Q: The target is Large polyvalent protein associated domain-containing protein, from Paenibacillaceae.

Target sequence: MDVGTRLLSEALIKKHHPHLRYVRIHTSGKNAVVIYAWNENLELPEADRLALRRFAAGYLPPYLCCQVKPYSMVREDGVPSEPEVPDSVREAAMNRNLDQRAILTLINGMFTGGEMSFDHYDGGTGTIYFRVRSGGKVTDVERELIRQYLYEVVPIGSYYEVAYS

Starting minibinder sequence: MTVEEVFEKKFREKIEDYDLSEDKKQELLDAVYQLFKFINPDAGPDDVDIIENFLDFFLDAVKPYLQ

Predicted structure:
Amino acid sequence: MDVGTRLLSEALIKKHHPHLRYVRIHTSGKNAVVIYAWNENLELPEADRLALRRFAAGYLPPYLCCQVKPYSMVREDGVPSEPEVPDSVREAAMNRNLDQRAILTLINGMFTGGEMSFDHYDGGTGTIYFRVRSGGKVTDVERELIRQYLYEVVPIGSYYEVAYS
Amino acid sequence: MTVEEVFEKKFREKIEDYDLSEDKKQELLDAVYQLFKFINPDAGPDDVDIIENFLDFFLDAVKPYLQ
């Protein structure tokens, strides 16, 4: 599957626009993302903004509605802090062949207190629903880690939820 | 027919009247199918209701942004 994660998409942008030192992508809605960027001078000149919009239209999935904003807007738009993730999660996010089963294998390999599976997709909200069946207990700390890891491996433009049963 | 061929047929029927070049339609098809397979990895060609429902919701959401 060639679906884009945040990390893979940001790496692609930085590779083709090395002068854009600060890049963040965040899902802003169903099939919608905002790309936040600054050059080394902490600015986003209009020419760079337009070039990045054209790049996104050609290199990111064409169904994404992409806005480009100065990186200063990350805080104003309430974009969450980048989670700290293990190398295994980062490597999965950078894998162009990442798919739903690989995500489940990754998560289930990291946590002993439950088993995550795909539950359903809500096309109306663009939300991927996962379910964790608990043979033991999944702690609140583990639940937050799972949420943080899924943030990095679910495709941009999609929301996700995890239900614990 | 394969699930991909059924998906392409339904996709093209639904976007026939979109103001997009053939190259753009193909690019969109490839990307949308990859997302469909991510969501529905076990879907087969007989899962027409799953394909139709996915396309209806997906295309209605993205149509205003396709230029």

A: All the structures and binding effects discussed here are computed, and none has been measured.

Q: The first variant is A61→S, in helix 3 of the binder, where the alanine rests against target K30. What happens?

A: Computed binding goes up. The serine keeps the contact with K30 and adds a hydrogen bond to target N31 in the same loop. The likely advantage is a hydroxyl that reaches a polar partner while adding very little bulk. This variant becomes the baseline.

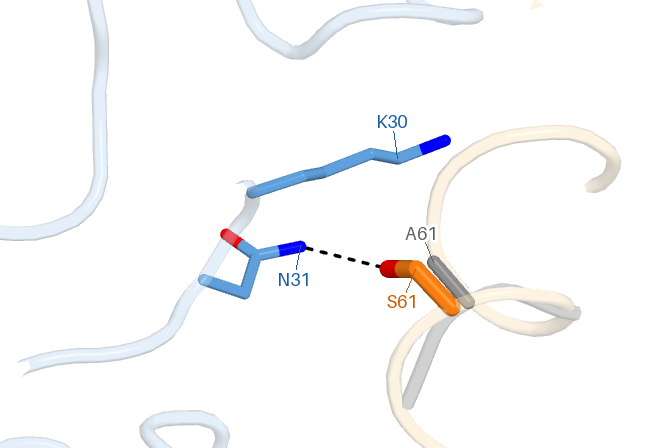
Binder A61→S beside target K30 and N31, with the old side chain in gray, the new one in orange and target residues in blue. Dashes in these pictures mark polar contacts in a single prediction; only those that persist from model to model count as bonds in the text.

Q: Binder F38, in helix 2, nestles among target V3, D99, Q100, I103 and P155, and its backbone hydrogen-bonds to Q100. How does F38→H fare?

A: Predicted binding is far weaker. The binder cannot be placed reliably on the target, so there are no new contacts to describe. Histidine is smaller and more polar than phenylalanine, and probably suits this largely hydrophobic pocket poorly.

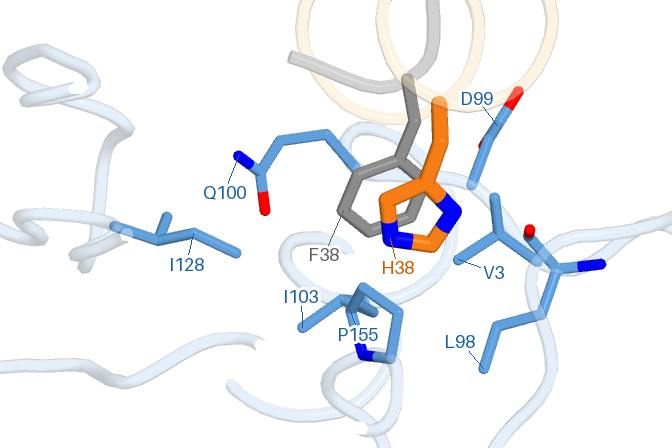
Binder F38→H among target V3, Q100, I103 and P155.

Q: What about F38→I, in that same pocket?

A: It ranks far lower than the baseline, again without a dependable bound structure. Hydrophobicity alone appears insufficient: a shorter, branched side chain presumably cannot fill the space that the flat ring occupies. F38 stays.

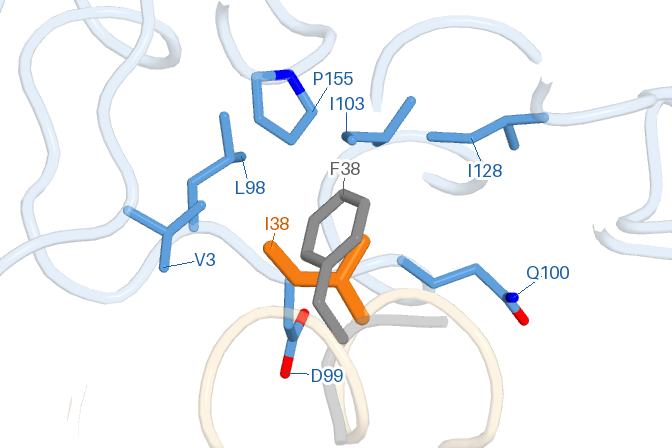
Binder F38→I with target V3, D99, Q100, I103 and P155.

Q: Binder Q34, also in helix 2, only grazes target M1 and V3. What does Q34→F do?

A: It is expected to reduce affinity sharply and is not kept. No trustworthy arrangement of the complex emerges, so contacts cannot explain the drop. One possibility is that a rigid, nonpolar ring sits badly beside the target's N-terminus and acidic D2.

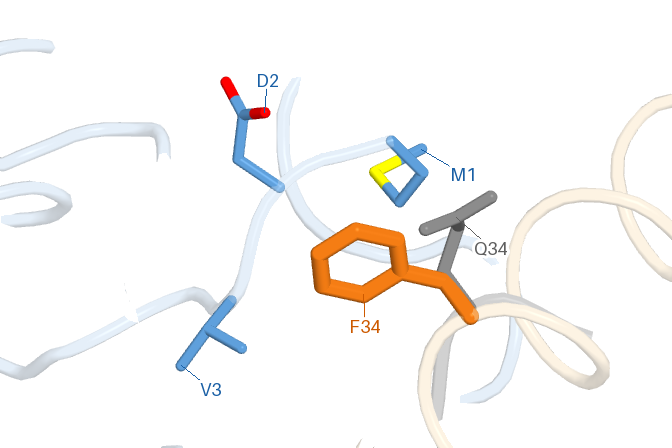
Binder Q34→F near target M1, D2 and V3.

Q: Next door, binder L35 lies against target V3 and Y63. How does L35→D compare with the baseline?

A: Computed binding goes down steeply, and the binder's position becomes uncertain. Aspartate would put a charge against valine and an aromatic ring, where shedding its water is likely to be costly. The baseline keeps its leucine.

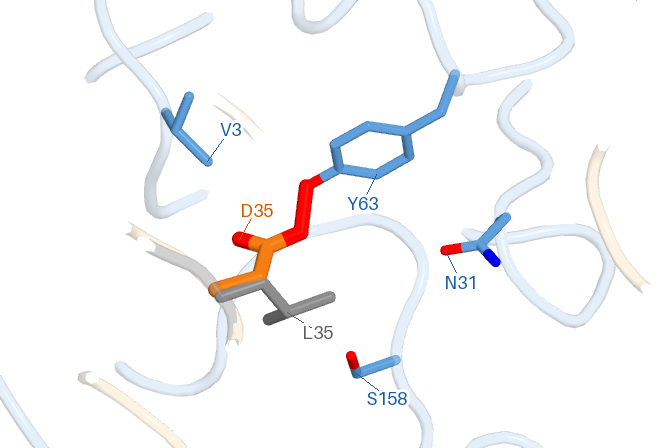
Binder L35→D with target V3, N31, Y63 and S158.

Q: In helix 3, binder F58 touches target N31 and Y63. What is the effect of F58→Y?

A: This substitution is expected to hurt a great deal, so F58 remains. The prediction yields no reliable binding mode. Since tyrosine differs only by a hydroxyl, the ring's tip may lack the room or the hydrogen-bond partner to accommodate one.

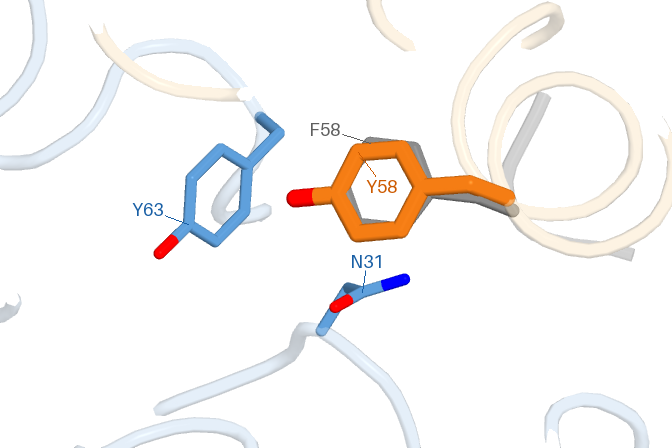
Binder F58→Y beside target N31 and Y63.

Q: Back at binder position 34, where glutamine just brushes target M1 and V3, what comes of Q34→R?

A: Predicted binding is stronger. Arginine lies along target M1 and D2 and hydrogen-bonds to the backbone of M1. A long, flexible, positive side chain plausibly suits this polar, acidic spot better than neutral glutamine or nonpolar phenylalanine. R34 joins S61 in the baseline.

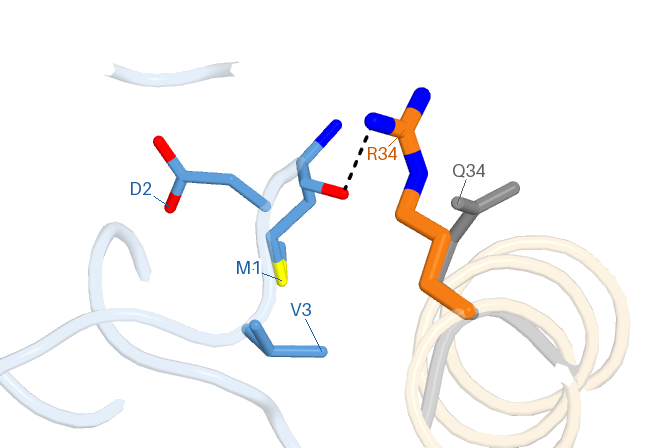
Binder Q34→R near target M1, D2 and V3.

Q: Binder S61 contacts target K30 and hydrogen-bonds to N31. Where does S61→Y rank?

A: Far lower. Tyrosine still touches K30 and bonds to its backbone, but the bond to N31 is gone. Distant contacts shift too: binder I39 reaches target F118, binder D42 forms a salt bridge with target R101, and binder V32 leaves target Y63. The bulky ring may push the binder into a less favorable position than alanine or serine allows. S61 is retained.

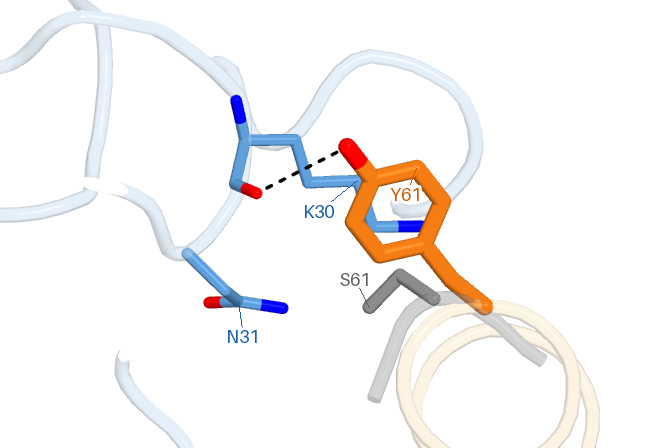
Binder S61→Y beside target K30 and N31.

Q: And L35→F, replacing the binder leucine that meets target V3 and Y63?

A: That is expected to enhance affinity. Phenylalanine keeps both contacts and extends to target Y121 and P155, while binder I39 gains contacts with target F118 and I128. The larger ring seems to fill a hydrophobic hollow more completely, which also fits the poor result with aspartate. The baseline now carries R34, F35 and S61.

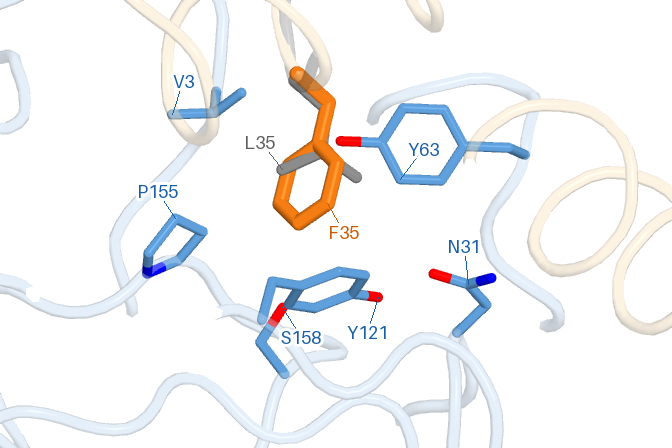
Binder L35→F among target V3, Y63, Y121 and P155.

Q: In this baseline, binder I39 in helix 2 sits against target F118, Y121 and I128, and its backbone hydrogen-bonds to target Q100. What follows from I39→N?

A: Predicted binding is much weaker, and the variant is set aside. Asparagine keeps only the Y121 contact, the bond to Q100 disappears, and binder V32 parts from target Y63. A polar amide is probably a poor match for these hydrophobic neighbors.

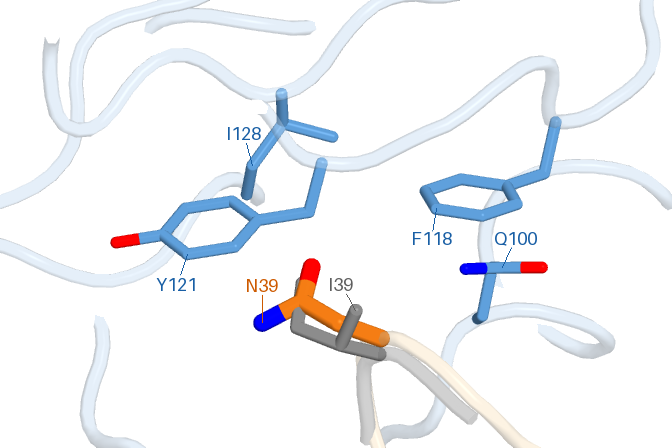
Binder I39→N with target Q100, F118, Y121 and I128.

Q: How does I39→F do among the same neighbors?

A: Computed binding goes down by a wide margin. The ring still touches target F118, Y121 and I128, but the binder loses backbone hydrogen bonds from positions 38 and 39 to target Q100 and from F57 to target K30. Binder V32 also loses target Y63. Phenylalanine may be too large here, propping the surfaces apart, so I39 stays.

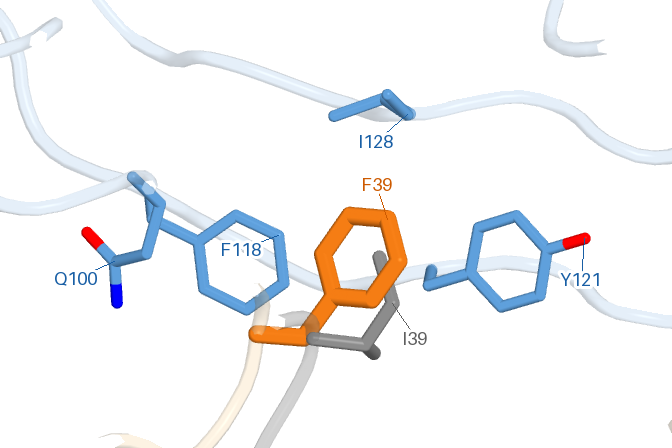
Binder I39→F among target Q100, F118, Y121 and I128.

Q: Binder F54, in helix 3, makes only glancing contact with target Y121. What about F54→I?

A: It ranks about level with the baseline, which stays as it is. Isoleucine settles against Y121, while binder E27 loses its contact with target P62. This position seems peripheral enough that an aromatic ring is optional.

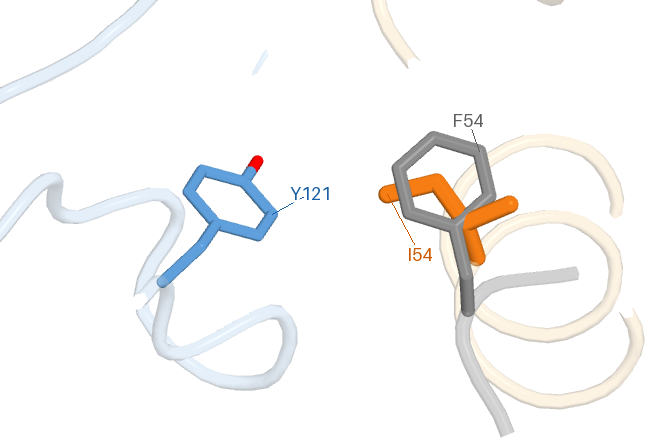
Binder F54→I beside target Y121.

Q: I39→A puts a methyl group where the binder's isoleucine meets target F118, Y121 and I128. What is the result?

A: It is expected to reduce affinity greatly and is not carried forward. Alanine reaches only Y121, and the backbone bond to target Q100 is lost. Binder F38 picks up target I128, evidently without making up the difference. Taken with asparagine and phenylalanine, this suggests that the site needs both hydrophobicity and something close to isoleucine's size and shape.

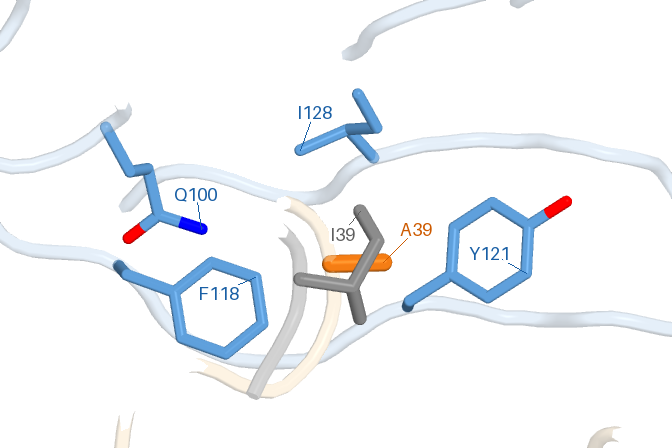
Binder I39→A with target Q100, F118, Y121 and I128.

Q: Binder L28, in helix 2, leans on target P62 and Y63. How does L28→I compare?

A: Predicted binding is essentially unchanged, and L28 remains. Isoleucine holds on to P62 but loses Y63. That loss may matter little because several other binder residues, including A31, F35 and F58, still surround the tyrosine.

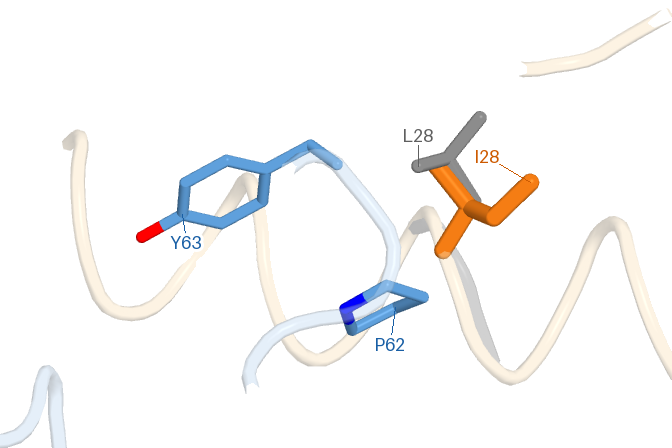
Binder L28→I beside target P62 and Y63.

Q: The adjacent binder residue, E27, touches target P62. What does E27→Y bring?

A: Computed binding stays about the same, so the baseline stands. Tyrosine contacts target G58 and P62 and hydrogen-bonds to the backbone of G58, Y59 and L60. Binder F57 gains target Y121, and binder Y65 gains target N31. Against that, binder V32 loses target Y63, and F57 loses its backbone bond to target K30. The gains and losses may cancel.

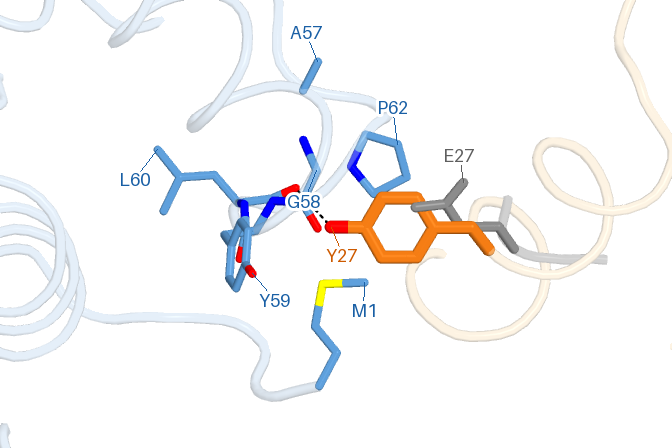
Binder E27→Y near target G58, Y59, L60 and P62.

Q: In the current baseline, binder R34 rests on target D2 and forms a salt bridge with it. What happens with R34→K?

A: It is expected neither to help nor to hurt appreciably. Lysine makes the same contact and the same salt bridge, suggesting that a positive charge on a long, flexible side chain is the useful feature. Arginine is kept.

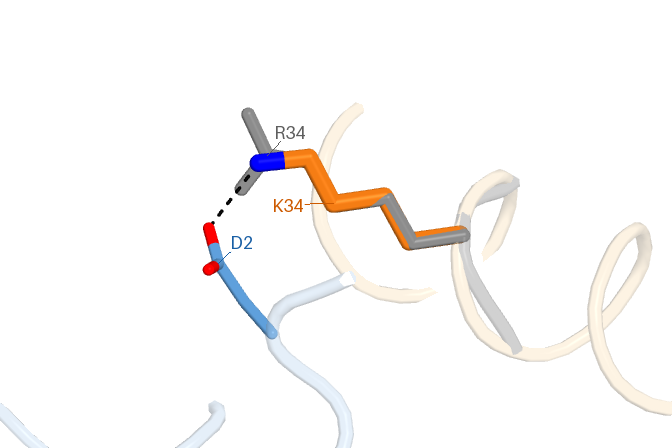
Binder R34→K beside target D2.

Q: Returning to the binder glutamate next to target P62, how does E27→M fare?

A: It ranks about the same and is not adopted. Methionine touches target G58 instead of P62, binder A31 gains target P61, and binder Y65 gains target N31. As with tyrosine, binder V32 loses target Y63 and binder F57 loses its bond to target K30. The negative charge at position 27 appears dispensable.

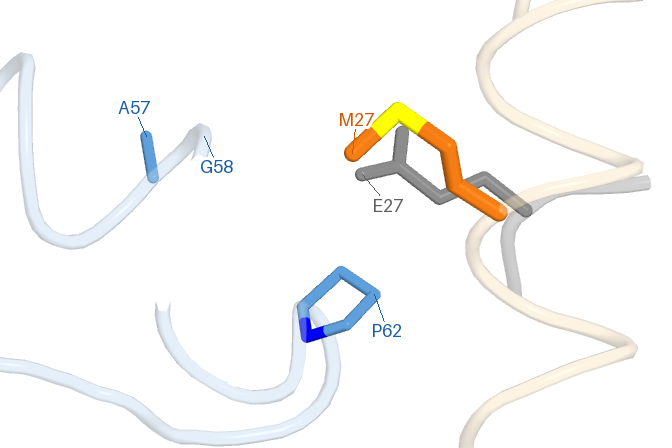
Binder E27→M near target A57, G58 and P62.

Q: And E27→R, which reverses the binder's charge beside target P62?

A: Predicted binding hardly changes, so E27 stays. Arginine keeps P62 and hydrogen-bonds to the backbone of target A57 and G58. Binder A31 and F57 gain target P61 and Y121, respectively, while binder V32, F35 and F57 lose their links to target Y63, P155 and K30. With such different side chains ranking alike, this position probably contributes little on balance.

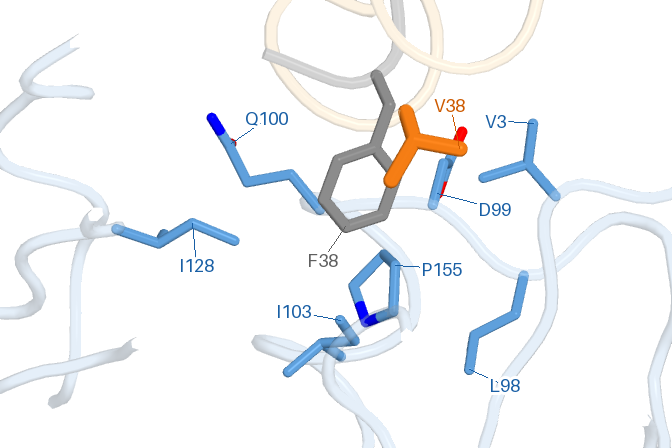
Binder E27→R near target A57, G58 and P62.

Q: F38→V places valine where the binder's phenylalanine meets target V3, D99, Q100, I103 and P155. What is predicted?

A: Computed binding goes down sharply. Valine touches D99 and makes a backbone-to-backbone hydrogen bond with Q100, but no longer reaches V3, I103 or P155. Binder P41 and D42 engage target R101, the latter through a salt bridge, without compensating. As with histidine and isoleucine, the likely problem is the loss of a large nonpolar ring from the pocket.

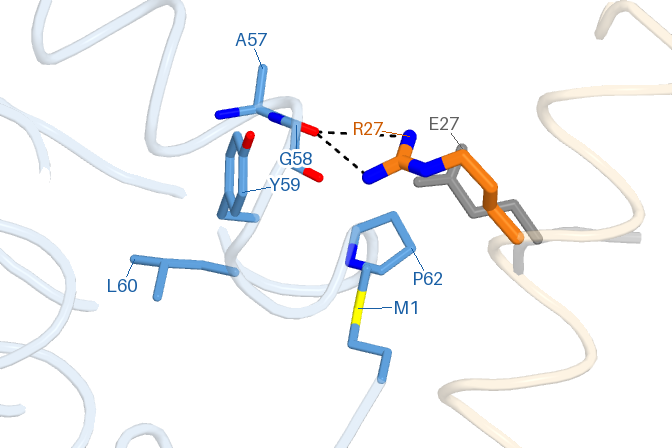
Binder E27→R with target M1, A57, G58, Y59, L60 and P62.

Q: Which design ranks highest overall?

A: The one combining Q34→R, L35→F and A61→S, whose predicted binding is far stronger than the starting design's. Its interface is modelled with confidence.

Final sequence: MTVEEVFEKKFREKIEDYDLSEDKKQELLDAVYRFFKFINPDAGPDDVDIIENFLDFFLDSVKPYLQ

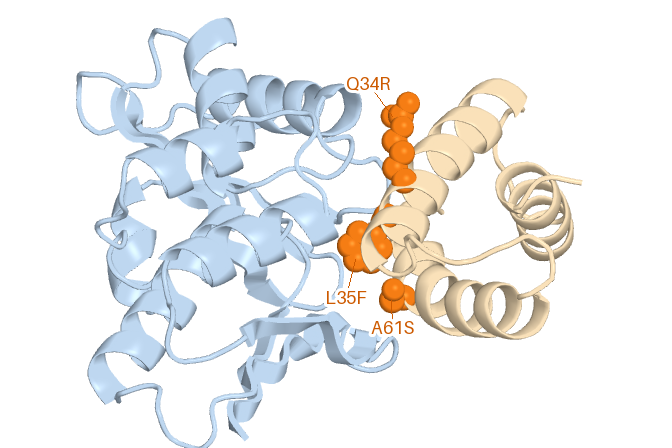
The whole final complex, with the target in pale blue, the binder in pale orange and the side chains that differ from the start as orange spheres.

Q: What does this target want from a binder?

A: The predictions favor a closely fitted hydrophobic face on binder helix 2. Phenylalanine at 35 spans target V3, Y63, Y121 and P155, phenylalanine at 38 fills the pocket by target Q100 and I103, and isoleucine at 39 meets target F118, Y121 and I128. On binder helix 3, they favor phenylalanine at 58, against target N31 and Y63.

Around that core, they favor arginine or lysine at binder position 34, facing target D2, and a small hydrogen-bonding serine at 61, facing target N31. Binder positions 27, 28 and 54 tolerate the substitutions tried, and extra hydrogen bonds from 27 bring no clear predicted gain.

They disfavor polar or smaller side chains in place of the core residues at 35, 38 and 39, bulky rings at 34, 39 and 61, and an added hydroxyl at 58. A larger side chain is expected to help only where the target has both the space and the chemistry to receive it.